Designing a minibinder for a Campylobacterales acyltransferase

The target is an acyltransferase from Campylobacterales, or possibly one domain of it. Its binding site spans loops, strands and a helical stretch, and mixes hydrophobic surfaces with polar and charged side chains.

Target sequence: MLKKYFLEYLDQFIYSFLYKNVGIMPIRLCKFIAVYYPDARIRKLYWERMGVQFGKNSFANIGLNIIFNRIENIKVFIGNNVSIARDCTLIVDSGPCNNSFLLDCEYVKNKLIHDGDAKIIIEDDVWIGANVTIMPNVKIKKGSIIGACSLVTKDTEEYTIYAGTPAKKIKKIL

Starting minibinder, 67 residues: DELTPEEARLLFGSEEDAQEHADFLVETGDPREFLKNQPPAARRARKIVFSSLPNLSPEMREVLDEF

Predicted structure:
Amino acid sequence: MLKKYFLEYLDQFIYSFLYKNVGIMPIRLCKFIAVYYPDARIRKLYWERMGVQFGKNSFANIGLNIIFNRIENIKVFIGNNVSIARDCTLIVDSGPCNNSFLLDCEYVKNKLIHDGDAKIIIEDDVWIGANVTIMPNVKIKKGSIIGACSLVTKDTEEYTIYAGTPAKKIKKIL
Amino acid sequence: DELTPEEARLLFGSEEDAQEHADFLVETGDPREFLKNQPPAARRARKIVFSSLPNLSPEMREVLDEF
Repeated sequence: MLKKYFLEYLDQFIYSFLYKNVGIMPIRLCKFIAVYYPDARIRKLYWERMGVQFGKNSFANIGLNIIFNRIENIKVFIGNNVSIARDCTLIVDSGPCNNSFLLDCEYVKNKLIHDGDAKIIIEDDVWIGANVTIMPNVKIKKGSIIGACSLVTKDTEEYTIYAGTPAKKIKKIL
Repeated sequence: DELTPEEARLLFGSEEDAQEHADFLVETGDPREFLKNQPPAARRARKIVFSSLPNLSPEMREVLDEF
């Protein structure tokens, strides 16, 4: 009885501490908390602290990883009533920033680097399965369903099931 | 249209993960609005998953029975 009560109190205290201090939390800790803290309300709060937009009723399970080059320019827009299952990765931007040869390469500059302009849009009512990876500049359109373990490289159609690596249309659901 | 068994396997996760999602909707969201706005096939799948949870709140049970 007493041990159970103490542990419940400690759990509530940690939750309140994270909630209350989101605005001043060091950025490294914000990302760690946003990815791993075992409470979805806190994870959402900390992703929002770093600039991710979440609509109403939208939920992301543990392990959501968002890869970006600069924190100030996280362009992830998640609509209403979206659910994102565990261990998904949103690749907003990446590049060979520590390799001057690759940075000067015309192919890399023209095809692979987005220089902070890339975004990911997940529209309303989307359901994303576990362990999905979404590439830069992808729009997951309203009501789409993305099957587990998929790699989404292109925009989806509305109300359509996609799966695979790379993800392909399986069927329309409306 | 309904999901095939193969398609359904692509969407279902762990019981623990589903429990957290259901609790989140009750505690901070609007589970009725969430389900109402899902495509019919997704709504049906979600209802099945949530209805099987061992710790389903009475509030969520009431909402699921409406659909």

At the start, binder helix 1 lies near target I145, G147 and K171, helix 2 meets F59, R41, R43 and R86, helix 3 touches N57 and N81, and helix 4 rests on W127. All structures and binding changes here are computed predictions, not experimental observations. Each design applies swaps to the current lead, the best binder so far.

What follows from V49→I in binder helix 4, where valine makes no lasting contact with the target? The design is a better predicted binder and becomes the current lead. I49 sits against target W127, so the extra carbon probably lets the side chain reach the indole ring.

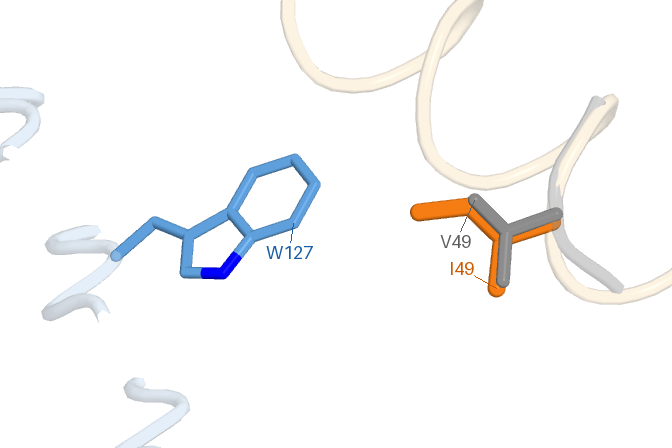
V49→I beside target W127, with the old side chain in gray, the new one in orange and the target in blue. Throughout, dashed lines are the polar contacts of just the one model drawn; a bond that most other predictions lack is treated as absent in the text.

Binder L3, in the opening loop, only grazes target I161 and K171, so what does L3→Q do? It is predicted to be strongly deleterious, and leucine stays. The variant cannot be placed reliably on the target. Leucine's sparse contacts do not explain so large a loss, though its shape and hydrophobicity may help position the loop.

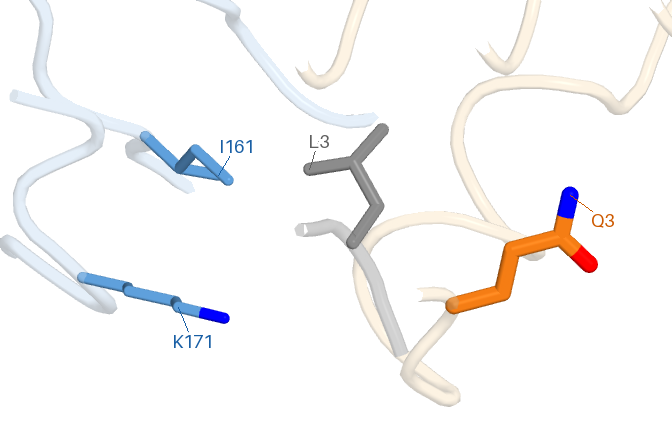
L3→Q with target I161 and K171.

How does E27→I fare in helix 2, where the glutamate forms a salt bridge with target R41? The swap is predicted to destabilize the complex greatly and is dropped. No dependable binding arrangement emerges. Isoleucine cannot pair with arginine, so the lost charge interaction is a likely cause.

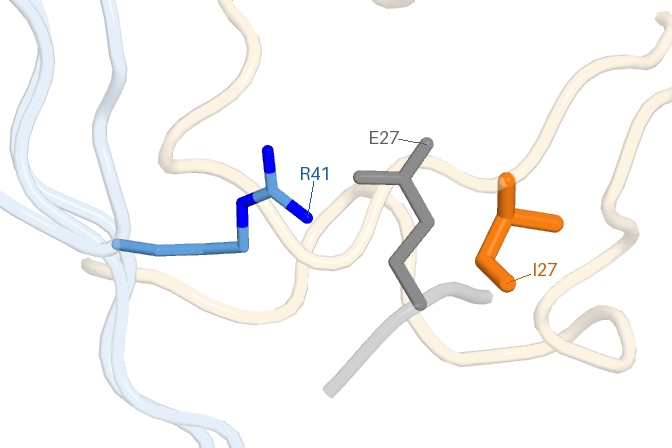
E27→I near target R41, with the variant superimposed on the earlier pose.

Binder F34 in helix 3 lies against target N57 and N81, while binder R46 in helix 4 hydrogen-bonds to target S83 and touches W127. What happens with F34→Y and R46→V together? The pair is computed to be highly unfavorable, leaving the lead unchanged and the variant's placement uncertain. Valine lacks arginine's reach and tyrosine adds a hydroxyl that needs room, so either could be responsible.

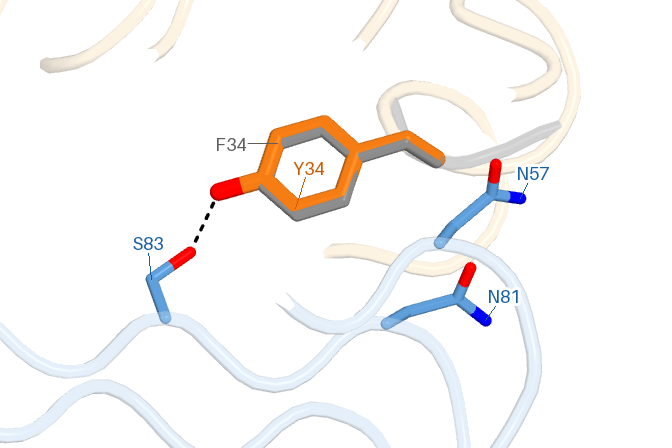
F34→Y with target N57, N81 and S83.

What about L3→Y, which puts an aromatic ring where leucine brushes target I161 and K171? This design is a much poorer predicted binder and is set aside. Y3 does settle against I161, so a firmer contact is no guarantee of improvement. Taken with the glutamine result, this suggests that the position prefers leucine's aliphatic shape.

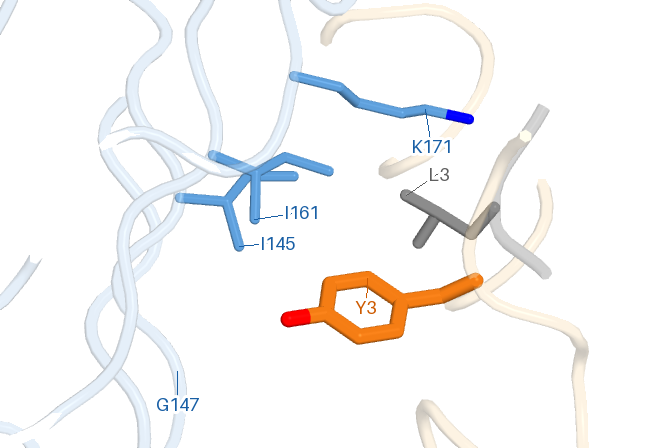
L3→Y with target I145, G147, I161 and K171.

In helix 1, binder E7 touches target I161 and forms a salt bridge with K171. In helix 2, binder H21 meets target F59 and binder T28 meets target R41. How does the lead respond to E7→F, H21→N and T28→E? Together they are predicted to be strongly deleterious, and the design is discarded. Its contacts cannot be assigned with confidence. Losing the K171 salt bridge may matter, but no single swap is isolated.

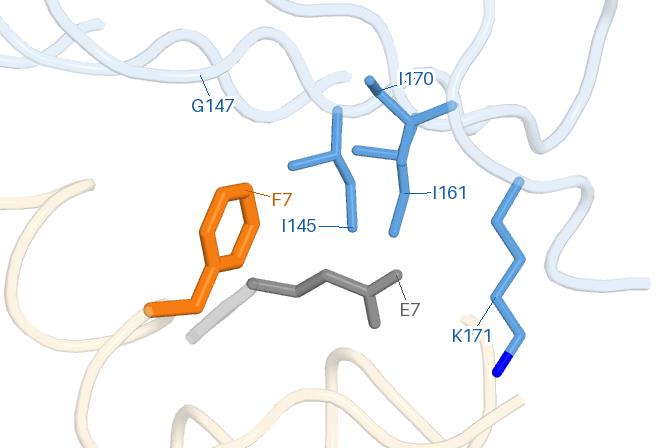
E7→F with target I145, G147, I161, I170 and K171.

Binder E20 in helix 2 forms a salt bridge with target R43, hydrogen-bonds to the A40 backbone and rests against A40 and F59. What comes of E20→K, combined with F34→M at the contact with target N57 and N81? The swaps are predicted to destabilize the complex severely, and neither is kept. The bound geometry is uncertain. Lysine would plausibly repel R43, although removing the F34 ring may also contribute.

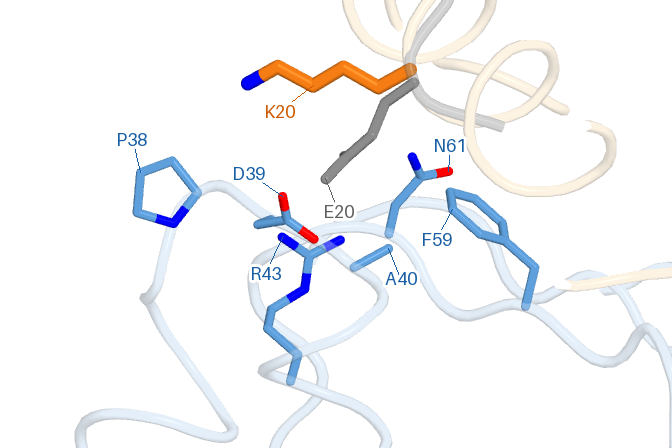
E20→K overlaid on the earlier pose, with target P38, D39, A40, R43, F59 and N61.

What if F34→H changes the ring facing target N57 and N81, while R46→F replaces the arginine at target S83 and W127? The result is a far poorer predicted binder, so the lead stands. H34 retains N81 but loses N57, and F46 retains W127 but loses the S83 hydrogen bond. Binder H21 gains a contact with S83, which apparently cannot offset those losses.

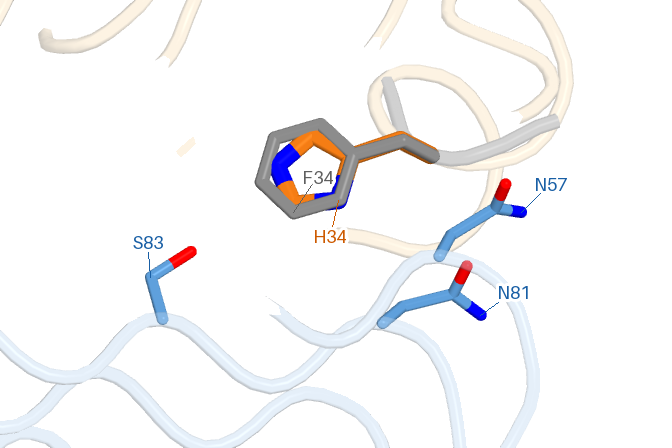
F34→H with target N57, N81 and S83.

Binder F24 in helix 2 nestles among target A40, R41, K44, S58 and F59. How does F24→R fare alongside L3→M, at the light contact with target I161 and K171? The combination is computed to be very unfavorable and is not retained. No trustworthy placement is found. An arginine near R41 and K44 probably trades broad packing for repulsion, though L3 has also been sensitive to change.

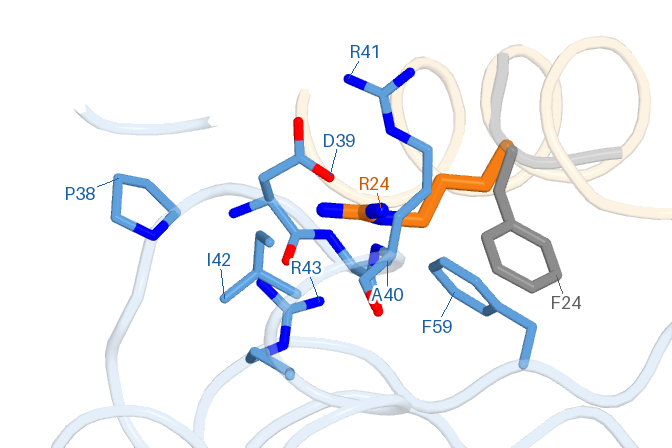
F24→R superimposed on the earlier pose, with target residues including A40, R41, R43 and F59.

Binder D17 in helix 2 pairs with target R86 and contacts N61, partly through a backbone hydrogen bond. What is the effect of D17→E together with E20→W, at the glutamate that engages target A40, R43 and F59? The design is a much poorer predicted binder, and both swaps are dropped. Its interface is unresolved. Tryptophan adds bulk and cannot form the R43 salt bridge, while a longer acid at 17 may fit R86 less well.

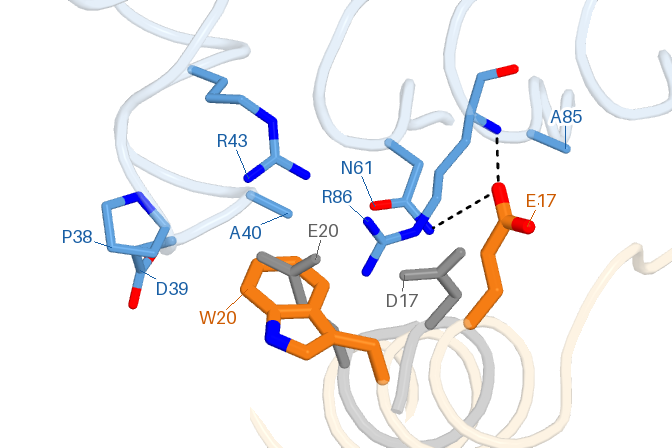
E20→W and D17→E with target residues including A40, R43, N61 and R86.

Binder L10 in helix 1 touches target G147 and shares a backbone hydrogen bond with A148. What happens when L10→S is joined by T28→E, at the contact with target R41, and R46→Y, at the contact with target S83 and W127? The set is predicted to be beneficial and joins I49 in the current lead. S10 only skims target A130 and A148, E28 lies against R41, and Y46 stays on W127 without the S83 hydrogen bond. An acid near R41 and a ring against W127 are plausible gains, but their separate effects are unknown.

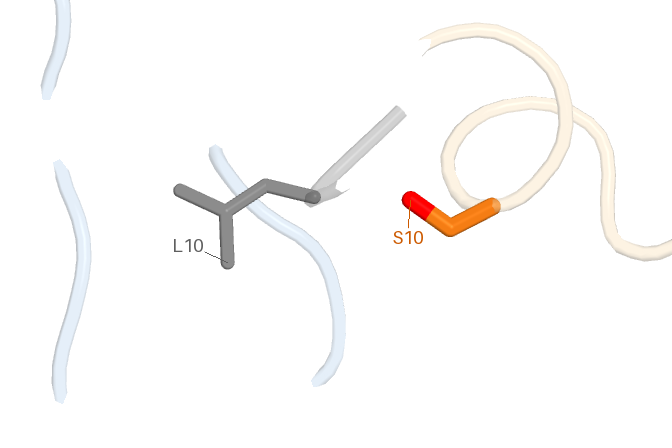
L10→S with the old binder overlaid on the new pose and no target residue close enough to draw.

In the loop after helix 2, binder G29 grazes target N57 and binder D30 makes a backbone hydrogen bond to it. How do G29→Y and D30→H turn out? They are predicted to destabilize the complex greatly, so the original loop stays. The variant has no reliable bound position. Glycine may permit a turn that tyrosine resists, or losing aspartate may disturb the loop.

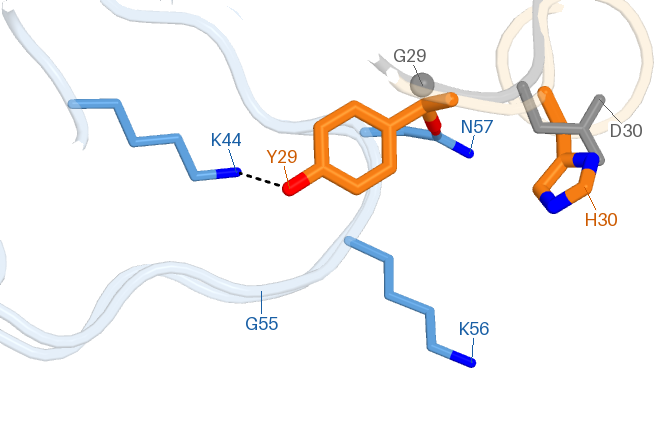
G29→Y and D30→H with target K44, G55, K56 and N57.

In helix 4, binder P40 touches target L174 and binder A45 touches target W127. What do P40→R and A45→R do when combined with E20→Y, at the glutamate contacting target A40, R43 and F59? The trio is computed to be highly unfavorable and is rejected. New contacts remain uncertain. The R43 salt bridge is again removed, and arginine at 45 may crowd W127, but the causes cannot be separated.

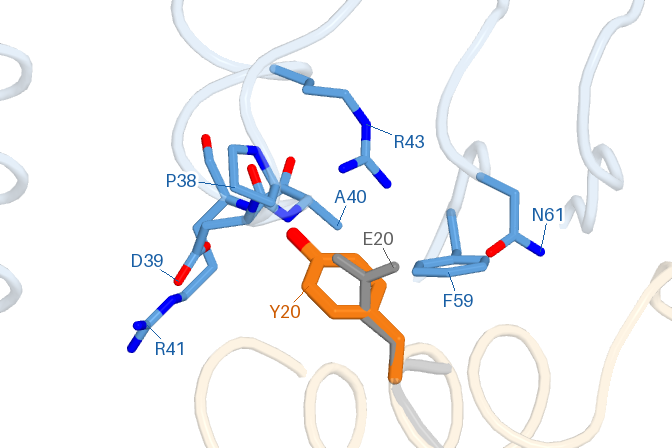
E20→Y laid over the earlier pose, with target residues including A40, R43, F59 and N61.

Binder G13, in a loop, has no persistent target contact, whereas F24 fills the patch around target R41 and F59, and A45 meets target W127. What results from G13→E, F24→Q and A45→V? This is a far poorer predicted binder, and the lead is unchanged. No clear binding mode is found. Losing the F24 ring is a plausible cause, as are a stiffer loop and a branched side chain beside W127.

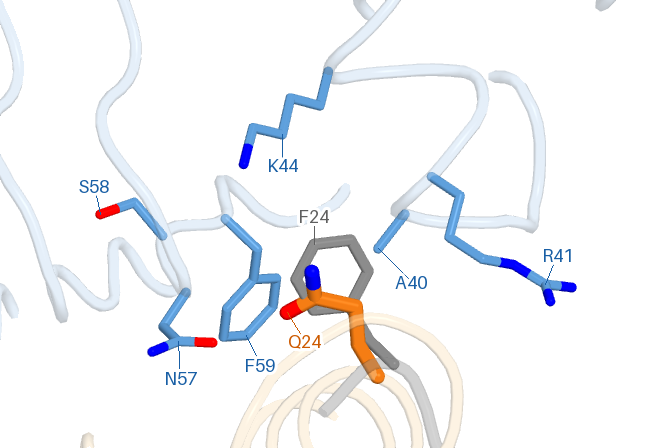
F24→Q with target A40, R41, K44, N57, S58 and F59.

In the current lead, binder E7 has no steady partner on the target, and binder H21 still touches target F59. What do E7→F and H21→N do here? They are predicted to stabilize the complex, and both are kept. F7 covers target I145, G147 and I161, while N21 retains F59 and hydrogen-bonds to target S83. Binder L3 also gains contact with target I145, binder L11 with G147, and binder E20 hydrogen-bonds to N61. The added packing and hydrogen bonds probably explain the gain.

These swaps were strongly unfavorable in the earlier prediction with T28→E, and that design differs from this one only in having L10 and R46. Perhaps S10 makes room for F7, or replacing E7 costs less once its salt bridge is gone.

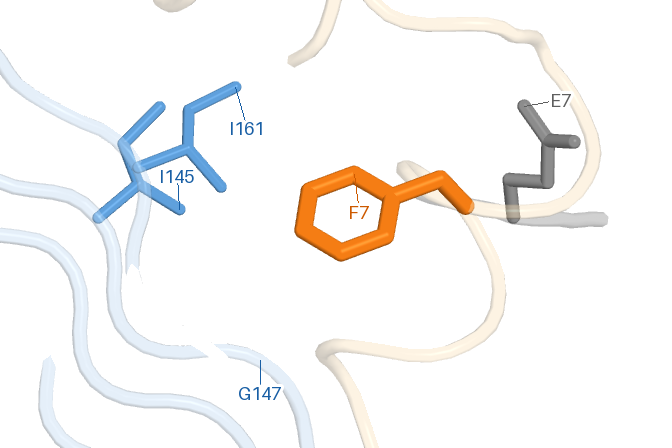
E7→F with target I145, G147 and I161.

This last design is the best overall and a far better predicted binder than the start. It carries E7→F, L10→S, H21→N, T28→E, R46→Y and V49→I.

Final sequence: DELTPEFARSLFGSEEDAQENADFLVEEGDPREFLKNQPPAARRAYKIIFSSLPNLSPEMREVLDEF

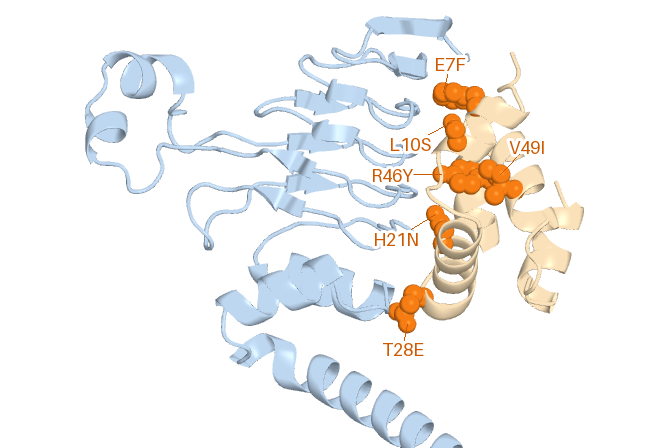
The final complex, with the target in pale blue, the binder in pale orange and side chains that differ from the start as orange spheres.

The predictions favor hydrophobic cover for two target surfaces. Binder L11, F12, A42, A45, Y46 and I49 surround target W127, with isoleucine at 49 the only gain shown by a lone swap. Binder L3, F7 and L11 cover the patch at target I145, G147 and I161, although F7 and N21 are favored only in the design that also has S10 and Y46.

Along helix 2, the predictions favor acids facing the target's arginines: D17 for R86, E20 for R43, and E27, with E28 beside it, for R41. The best design also keeps phenylalanines at binder positions 24 and 34, a hydrogen-bonding asparagine at 21, and the G29–D30 loop beside target N57. The predictions argue most directly against glutamine or tyrosine at 3 and isoleucine at 27. Replacing binder E20, F24 or F34, enlarging A45 or altering that loop also looks risky, though this evidence comes only from combined swaps.